# Minibinder mutations against flagellar assembly protein H

The target is flagellar assembly protein H from Cyanobacteriota, possibly a single domain of it.

Target sequence: MLGLSELKQTKVYQEAKQEGLTEGRQEGLEEGELKAKLTAIPRMLQFGLSLEQIAQLQDLPVDVVQHTSHLFHKQNVAAFVELLHHQRSLFSPQDLAELAFLIQPLPDKIEDLSCAIAQWCKQEGHAAQLMAWRQIRSGLLSAMVEKLLGRNSDTQETPSVSVNKAMVQNAIESGESFE

Starting 74-residue minibinder: SVDLENMSPEELLQLIYKVTYDMTKDILKSLDDDGDADEKDKKKAAKKIKKIKKEALSLMMKIMKAYDDDDDDD

The two are predicted to dock like this:
Amino acid sequence: MLGLSELKQTKVYQEAKQEGLTEGRQEGLEEGELKAKLTAIPRMLQFGLSLEQIAQLQDLPVDVVQHTSHLFHKQNVAAFVELLHHQRSLFSPQDLAELAFLIQPLPDKIEDLSCAIAQWCKQEGHAAQLMAWRQIRSGLLSAMVEKLLGRNSDTQETPSVSVNKAMVQNAIESGESFE
Amino acid sequence: SVDLENMSPEELLQLIYKVTYDMTKDILKSLDDDGDADEKDKKKAAKKIKKIKKEALSLMMKIMKAYDDDDDDD
């Protein structure tokens, strides 16, 4: 009786495994590769590549690249609102006052809100808030990729996707969940 | 004759993009110059272009990681 190791040595098995592994690997590699591509878009933009350059490099439509960037900013702002609601003890009254002053003059644009929050979190003395914010964002990354792949159902309309300036201000002032 | 050690990360990414773009164009030009390229030749060219882009993206990822500080995990 052929053992499992000996069966794996046969040419027929190797060819069948290679074809099956290539097909399964191709699907897994394509999905993993797409996740890596989508995850990289915000950083590529930060490092100065244009939407068009990224789209060409990744073989993605420009509107997918733009949507990914926008969704990334939405998730960053939503994660910060979540932080203010559920880990408010990390923020001193002075921290909250600084955030209120920071956000107040900004337009209701998700990119401006996201960048301002990031700058505040990166200031000296805010390491605990930055670390907690990154943990929340890390948990959201896979969900973002799933939304972009079109796999999410009606849950794509969660409140975190529709976050705006008013929700950030309310979170700073009260810490209550905004419905 | 480009001094890679003195390039900013943004300049490095732009260089990688340009090299990748030029290699892709050369492959497509070679395919067009044949005039009679069959589907097997077109598939080979597409695979080669995909590999070049994948390697360029991988190198860009390494560069971006090398210029990370503690707060750029996103």

The site is largely helical. Target Met44, Phe47, Leu49 and Leu57 form a hydrophobic patch, bordered by polar Arg43, Gln53, Gln56 and Asp59, and the binder lays two helices across it. All structures and binding effects described here are computed predictions, not laboratory measurements.

## Leu13Gln + Lys53Glu + Tyr67Leu + Asp68Glu

Binder Leu13 and Tyr67 rest against target Phe47, binder Lys53 pairs with target Asp59, and binder Asp68 has no steady partner. Given these mutations, the binder is predicted to bind far worse than the starting design.

No reliable complex emerges. Placing an acid opposite target Asp59 and a polar group on the hydrophobic patch could both contribute.

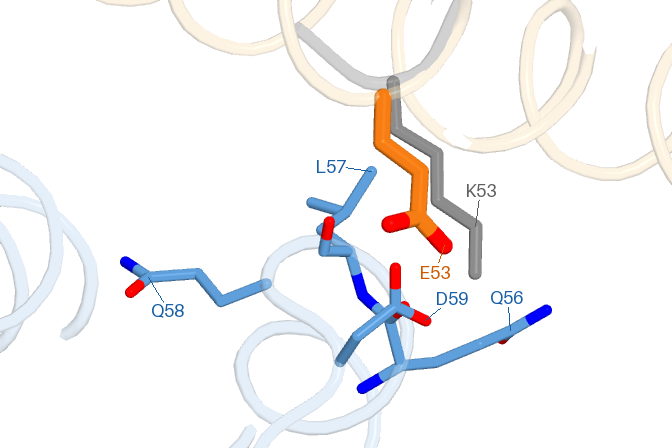
Lys53Glu overlaid on the earlier pose, with the old side chain gray, the new one orange, and target Gln56, Leu57, Gln58 and Asp59 blue. Dashes in these pictures mark polar contacts in a single prediction; the description keeps to bonds found in a majority of the models.

## Pro9Phe

Pro9, in the binder's first helix, touches target Phe47. The predicted verdict on phenylalanine is a large loss.

Its contacts are uncertain because the binder cannot be placed reliably. The bulky ring may crowd target Phe47, or proline may help shape the start of the helix.

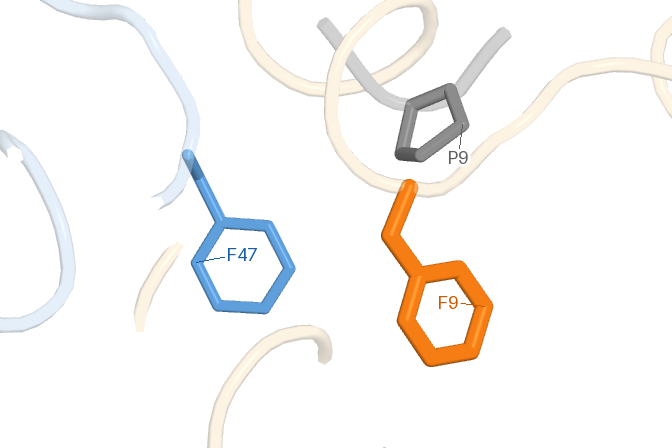
Pro9Phe beside target Phe47.

## Lys53Leu + Leu57Met + Met64Pro + Asp71Glu

In the second helix, binder Lys53 pairs with target Asp59, binder Leu57 and Met64 meet target Met44, and binder Asp71 makes no steady contact. Against the starting design, computed binding is far worse.

The bound arrangement is unresolved. Proline probably disrupts the helix, and leucine cannot keep the salt bridge, but neither effect is isolated.

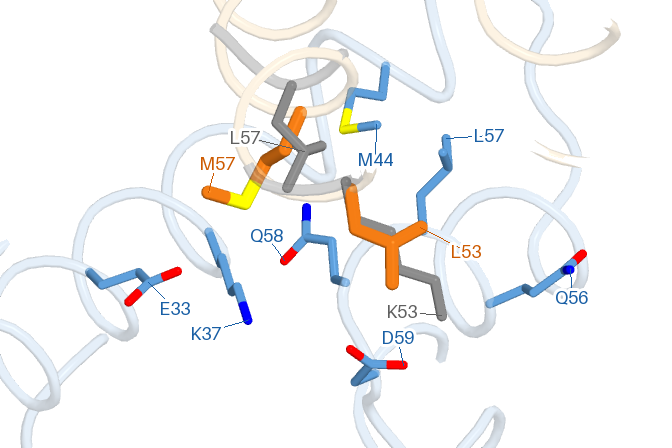
Leu57Met + Lys53Leu overlaid on the earlier pose, near target Met44, Gln56, Leu57 and Asp59.

## Met64His + Asp68Gln

Binder Met64 lies against target Arg43, Met44 and Phe47, while binder Asp68 lacks a regular partner. With this pair, predicted binding gets much worse.

No dependable interface forms. Histidine may be too polar and rigid for the mostly nonpolar space that methionine fills.

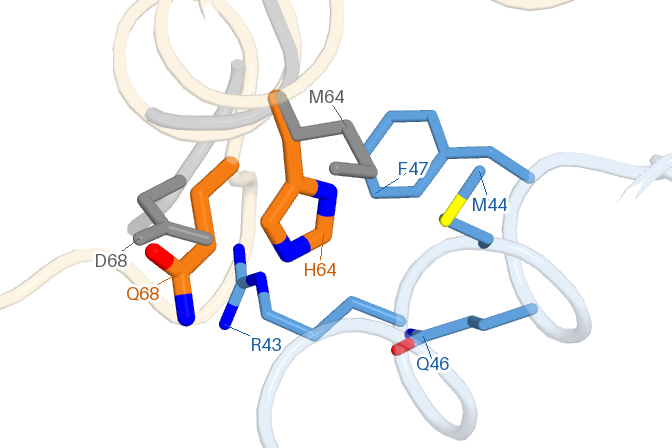
Met64His + Asp68Gln overlaid on the earlier pose, near target Arg43, Met44, Gln46 and Phe47.

## Lys54Met + Met64Glu

Binder Lys54 only grazes target Glu33, whereas binder Met64 sits on the hydrophobic patch. The modelled verdict is strongly unfavorable.

The binder's placement is again uncertain. Burying a charge at position 64 is a plausible cost, even with target Arg43 nearby.

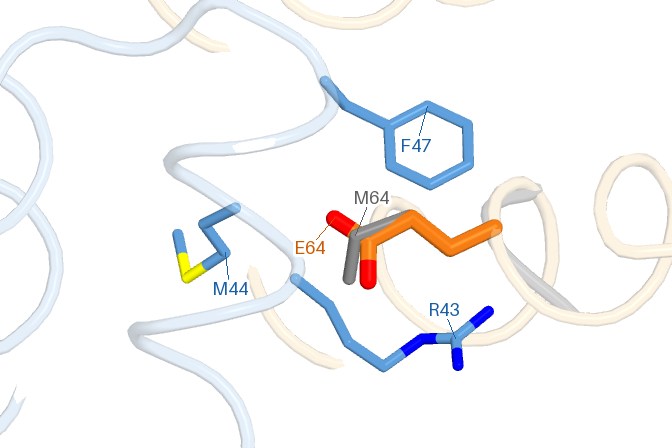
Met64Glu overlaid on the earlier pose, near target Arg43, Met44 and Phe47.

## Tyr17Lys + Lys53Asn + Leu57Gln + Asp68Glu

Binder Tyr17 and Lys53 hydrogen-bond to target Gln56, binder Leu57 touches target Met44, Leu57 and Gln58, and binder Asp68 is unpaired. A binder carrying these mutations is expected to bind far worse, so the starting design remains the best design so far.

There are no trustworthy new contacts. Removing an aromatic ring, a hydrophobic contact and the salt bridge to target Asp59 together probably costs too much.

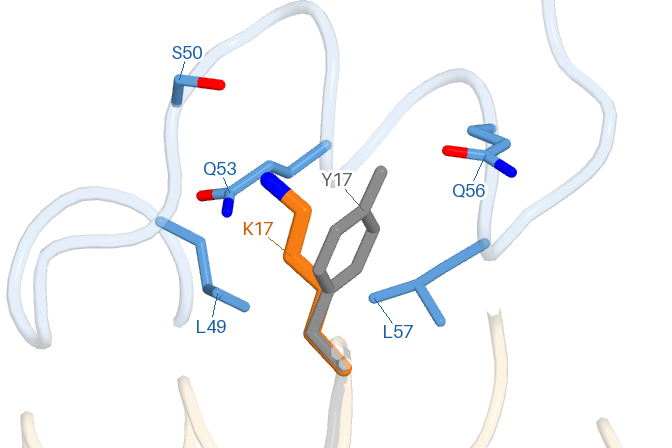
Tyr17Lys overlaid on the earlier pose, near target Gln53, Gln56 and Leu57.

## Asp68Glu + Asp70Arg

In the binder's acidic tail, Asp68 has no steady contact and Asp70 brushes target Arg134. The prediction is a gain, and both mutations are carried forward.

The binder shifts, and its Glu68 forms a salt bridge with target Arg43, plausibly through glutamate's longer reach. Binder Arg70 finds no lasting partner but could help indirectly. Asp68Glu also appeared in two earlier losses, suggesting that its companions were responsible there.

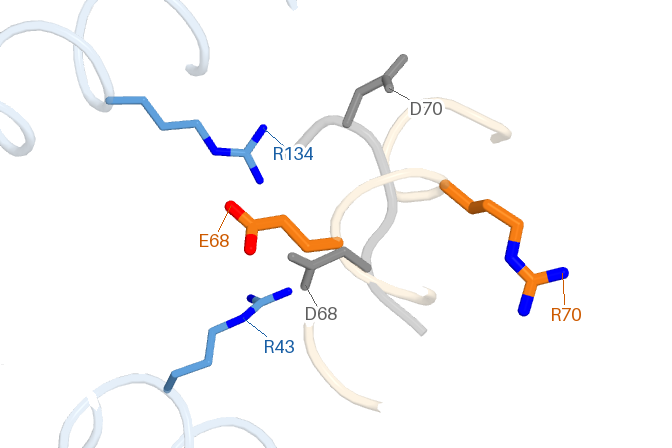
Asp68Glu + Asp70Arg with target Arg43 and Arg134.

## Tyr21Ile + Leu57Val + Met64Ala + Asp71Glu

Binder Tyr21 skims target Gln56, binder Leu57 and Met64 cover the hydrophobic patch, and binder Asp71 now pairs with target Arg134. Compared with the best design so far, computed binding is better, and all four mutations are kept.

Binder Ile21 settles against target Gln56, binder Val57 touches the patch only lightly, and binder Ala64 still meets target Arg43 and Phe47. Binder Glu71 retains the salt bridge. Elsewhere, binder Lys50 pairs with target Glu33 and binder Met61 reaches target Arg43.

Smaller side chains may let the helix seat better, though no single mutation can be credited. Unlike proline, histidine and glutamate at position 64, alanine is both nonpolar and helix-friendly.

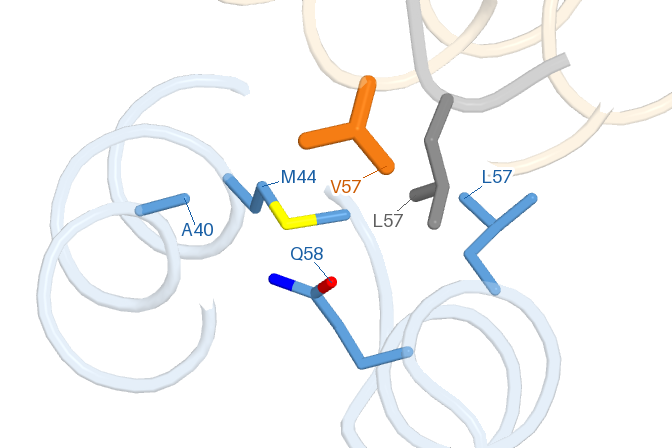
Leu57Val with target Ala40, Met44, Leu57 and Gln58.

## Pro9Ala + Lys50Asp + Met60Leu + Glu71Asp

Binder Pro9 touches target Phe47, and binder Met60 touches target Leu49 and Leu57. Binder Lys50 and Glu71 pair with target Glu33 and Arg134, respectively. The predicted result is a large loss.

No convincing complex appears. Binder Asp50 could repel target Glu33, and losing binder Pro9 again accompanies a steep decline, but the causes cannot be separated.

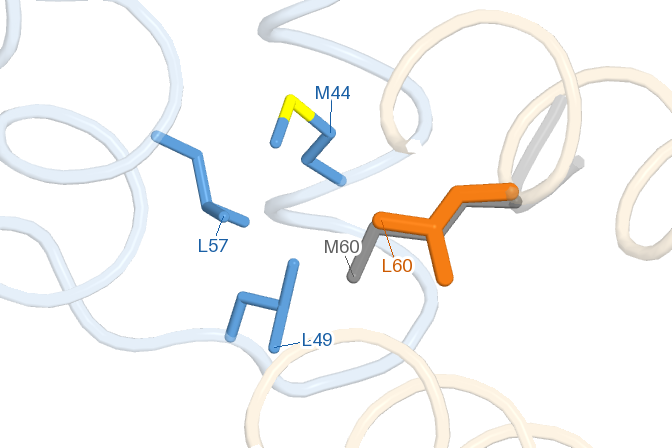
Met60Leu overlaid on the earlier pose, near target Met44, Leu49 and Leu57.

## Leu13Val + Tyr17Phe

Binder Leu13 contacts target Phe47 and Leu49, while binder Tyr17 lies along target Gln53 and Leu57 and hydrogen-bonds to target Gln56. Here, predicted binding gets worse.

Binder Val13 keeps both neighbors, but binder Phe17, lacking the hydroxyl, loses target Gln56. Binder Gln14 also loses its hydrogen bond to the backbone of target Gly48, and binder Tyr67 leaves target Phe47. These conservative mutations seem to loosen the surrounding interface.

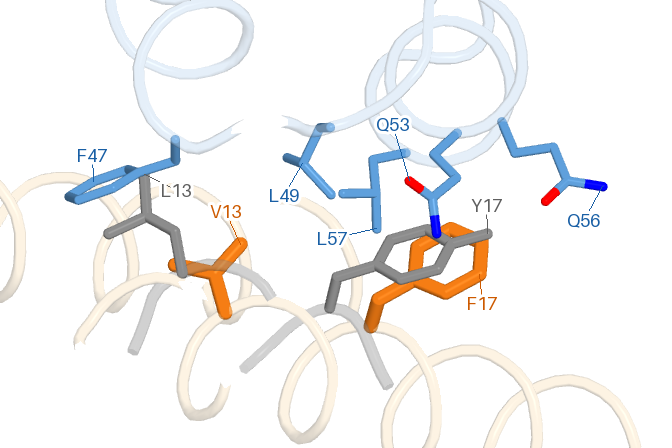
Tyr17Phe + Leu13Val with target Phe47, Leu49, Gln53, Gln56 and Leu57.

## Glu10Arg + Thr24Glu

Binder Glu10 leans on target Phe47, and binder Thr24 has no steady contact. The computed verdict is neutral, and neither mutation is kept.

Binder Arg10 still touches target Phe47 and adds a hydrogen bond to the backbone of target Gln46. However, the pose shifts, binder Glu24 sits near the like-charged target Asp59, and binder Glu71 loses its salt bridge. Gains and costs may cancel.

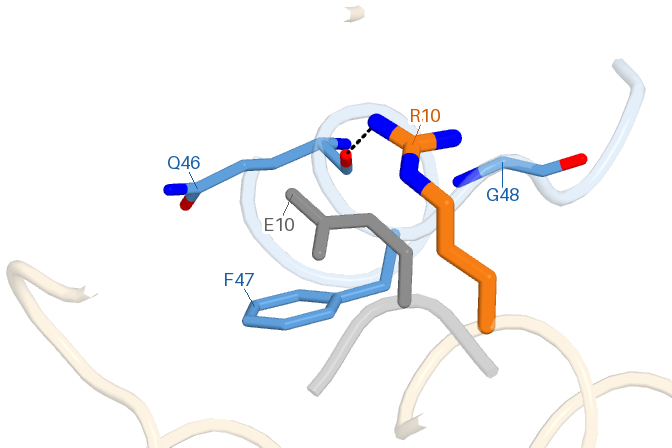
Glu10Arg with target Gln46, Phe47 and Gly48.

## Thr24Glu + Lys65Gln

Binder Thr24 lacks a partner, and binder Lys65 just reaches target Arg43. With these mutations, the design is expected to bind about as well as before, and they are not carried forward.

Binder Gln65 rests against target Arg43 and hydrogen-bonds to it, while binder Glu24 makes no steady contact. The contacts do not explain why this brings no gain.

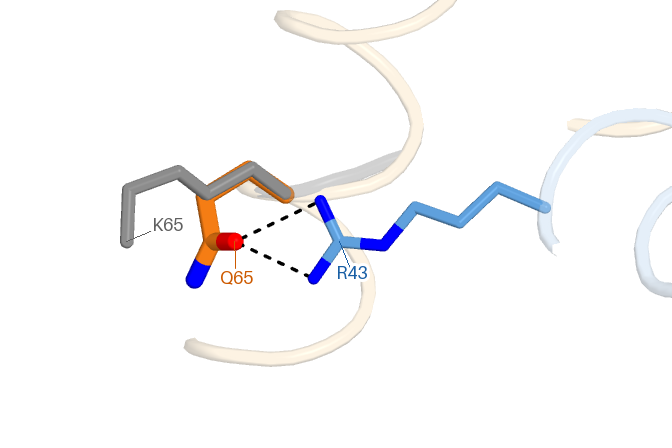
Lys65Gln beside target Arg43, with the old binder overlaid on the new pose.

## Asp72Leu

Binder Asp72, near the end of the second helix, makes glancing contact with target Met131 and Arg134. The predicted verdict is a gain, making this the best design so far.

Binder Leu72 nestles against target Leu130 and Met131. Binder Glu68 adds packing with target Arg43 and Phe47, plus a backbone hydrogen bond with target Arg134. This lone mutation likely works by matching a nonpolar surface and anchoring the helix end.

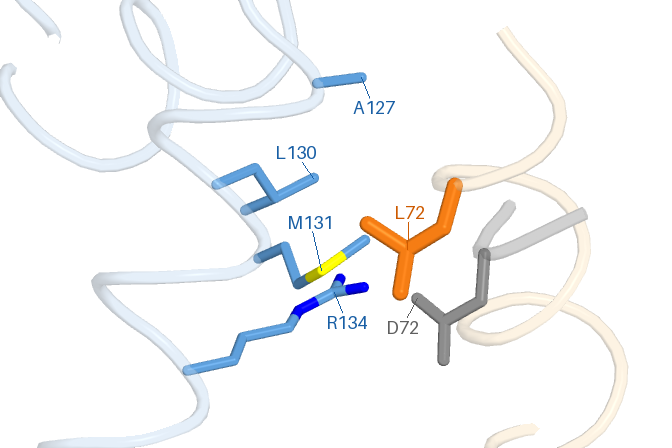
Asp72Leu with target Ala127, Leu130, Met131 and Arg134.

## Glu10Leu + Tyr67Leu + Glu68Asp + Glu71Ile

Binder Glu10 and Tyr67 touch target Phe47, while binder Glu68 and Glu71 pair with target Arg43 and Arg134, respectively. Relative to the best design so far, modelled binding is far worse.

The new contacts cannot be assigned reliably. Isoleucine cannot form a salt bridge and aspartate may be too short, so both arginines probably lose their partners. Losing the tyrosine ring may also matter.

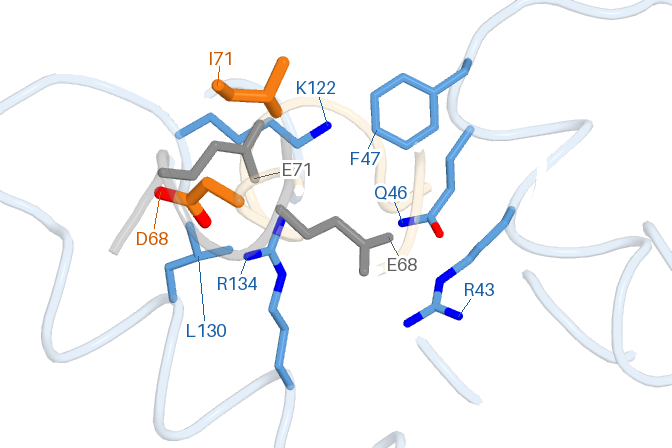
Glu68Asp + Glu71Ile overlaid on the earlier pose, near target Arg43, Phe47, Lys122 and Arg134.

## Leu13Val + Lys18Asn

Binder Leu13 sits against target Phe47 and Leu49, and binder Lys18 has no steady contact. For this variant, predicted binding gets worse.

Valine keeps those neighbors and asparagine stays unpaired, but the pose shifts. Binder Gln14 again loses target Gly48, binder Tyr67 loses target Phe47, and binder Glu68 loses its packing against target Arg43. The first two losses occur in both Leu13Val variants, suggesting that valine is too short here.

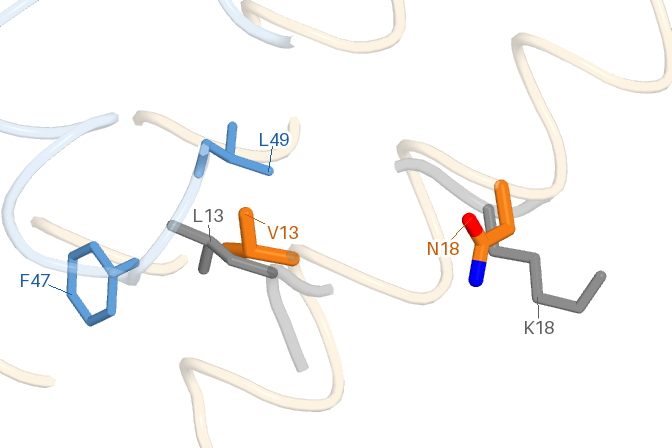
Leu13Val + Lys18Asn with target Phe47 and Leu49.

## The resulting design

The overall best carries Tyr21Ile + Leu57Val + Met64Ala + Asp68Glu + Asp70Arg + Asp71Glu + Asp72Leu. It is predicted to bind far better than the start, with a confidently modelled interface.

Final sequence: SVDLENMSPEELLQLIYKVTIDMTKDILKSLDDDGDADEKDKKKAAKKIKKIKKEAVSLMMKIAKAYEDRELDD

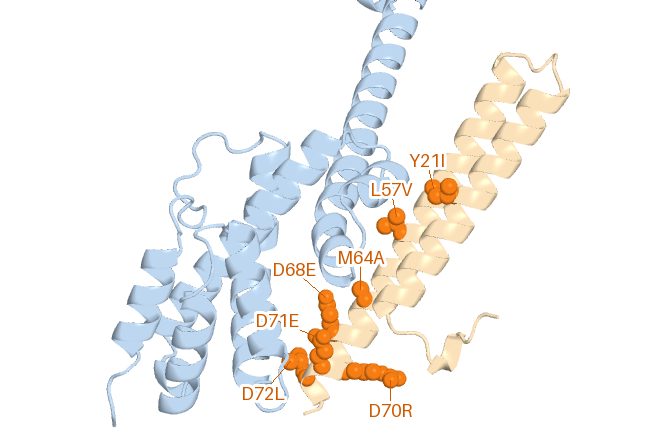
The final complex, with the target pale blue, the binder pale orange and the mutated side chains as orange spheres.

## What this target wants from a binder

The predictions favor nonpolar cover over target Met44, Phe47, Leu49 and Leu57, supplied by binder Pro9, Leu13, Tyr17, Met60, Met61 and Tyr67. Smaller nonpolar residues fit at binder positions 57 and 64, and leucine at 72 extends the interface to target Leu130 and Met131.

Around that core, they favor hydrogen bonds from binder Gln14 and Tyr17, along with complementary charges: binder Lys50 and Lys53 opposite target Glu33 and Asp59, and binder Glu68 and Glu71 opposite target Arg43 and Arg134.

In the binder, they disfavor phenylalanine at 9. Less certainly, because these mutations came in groups, they also disfavor valine or glutamine at 13, leucine at 67, proline, histidine or glutamate at 64, and acids at 50 or 53.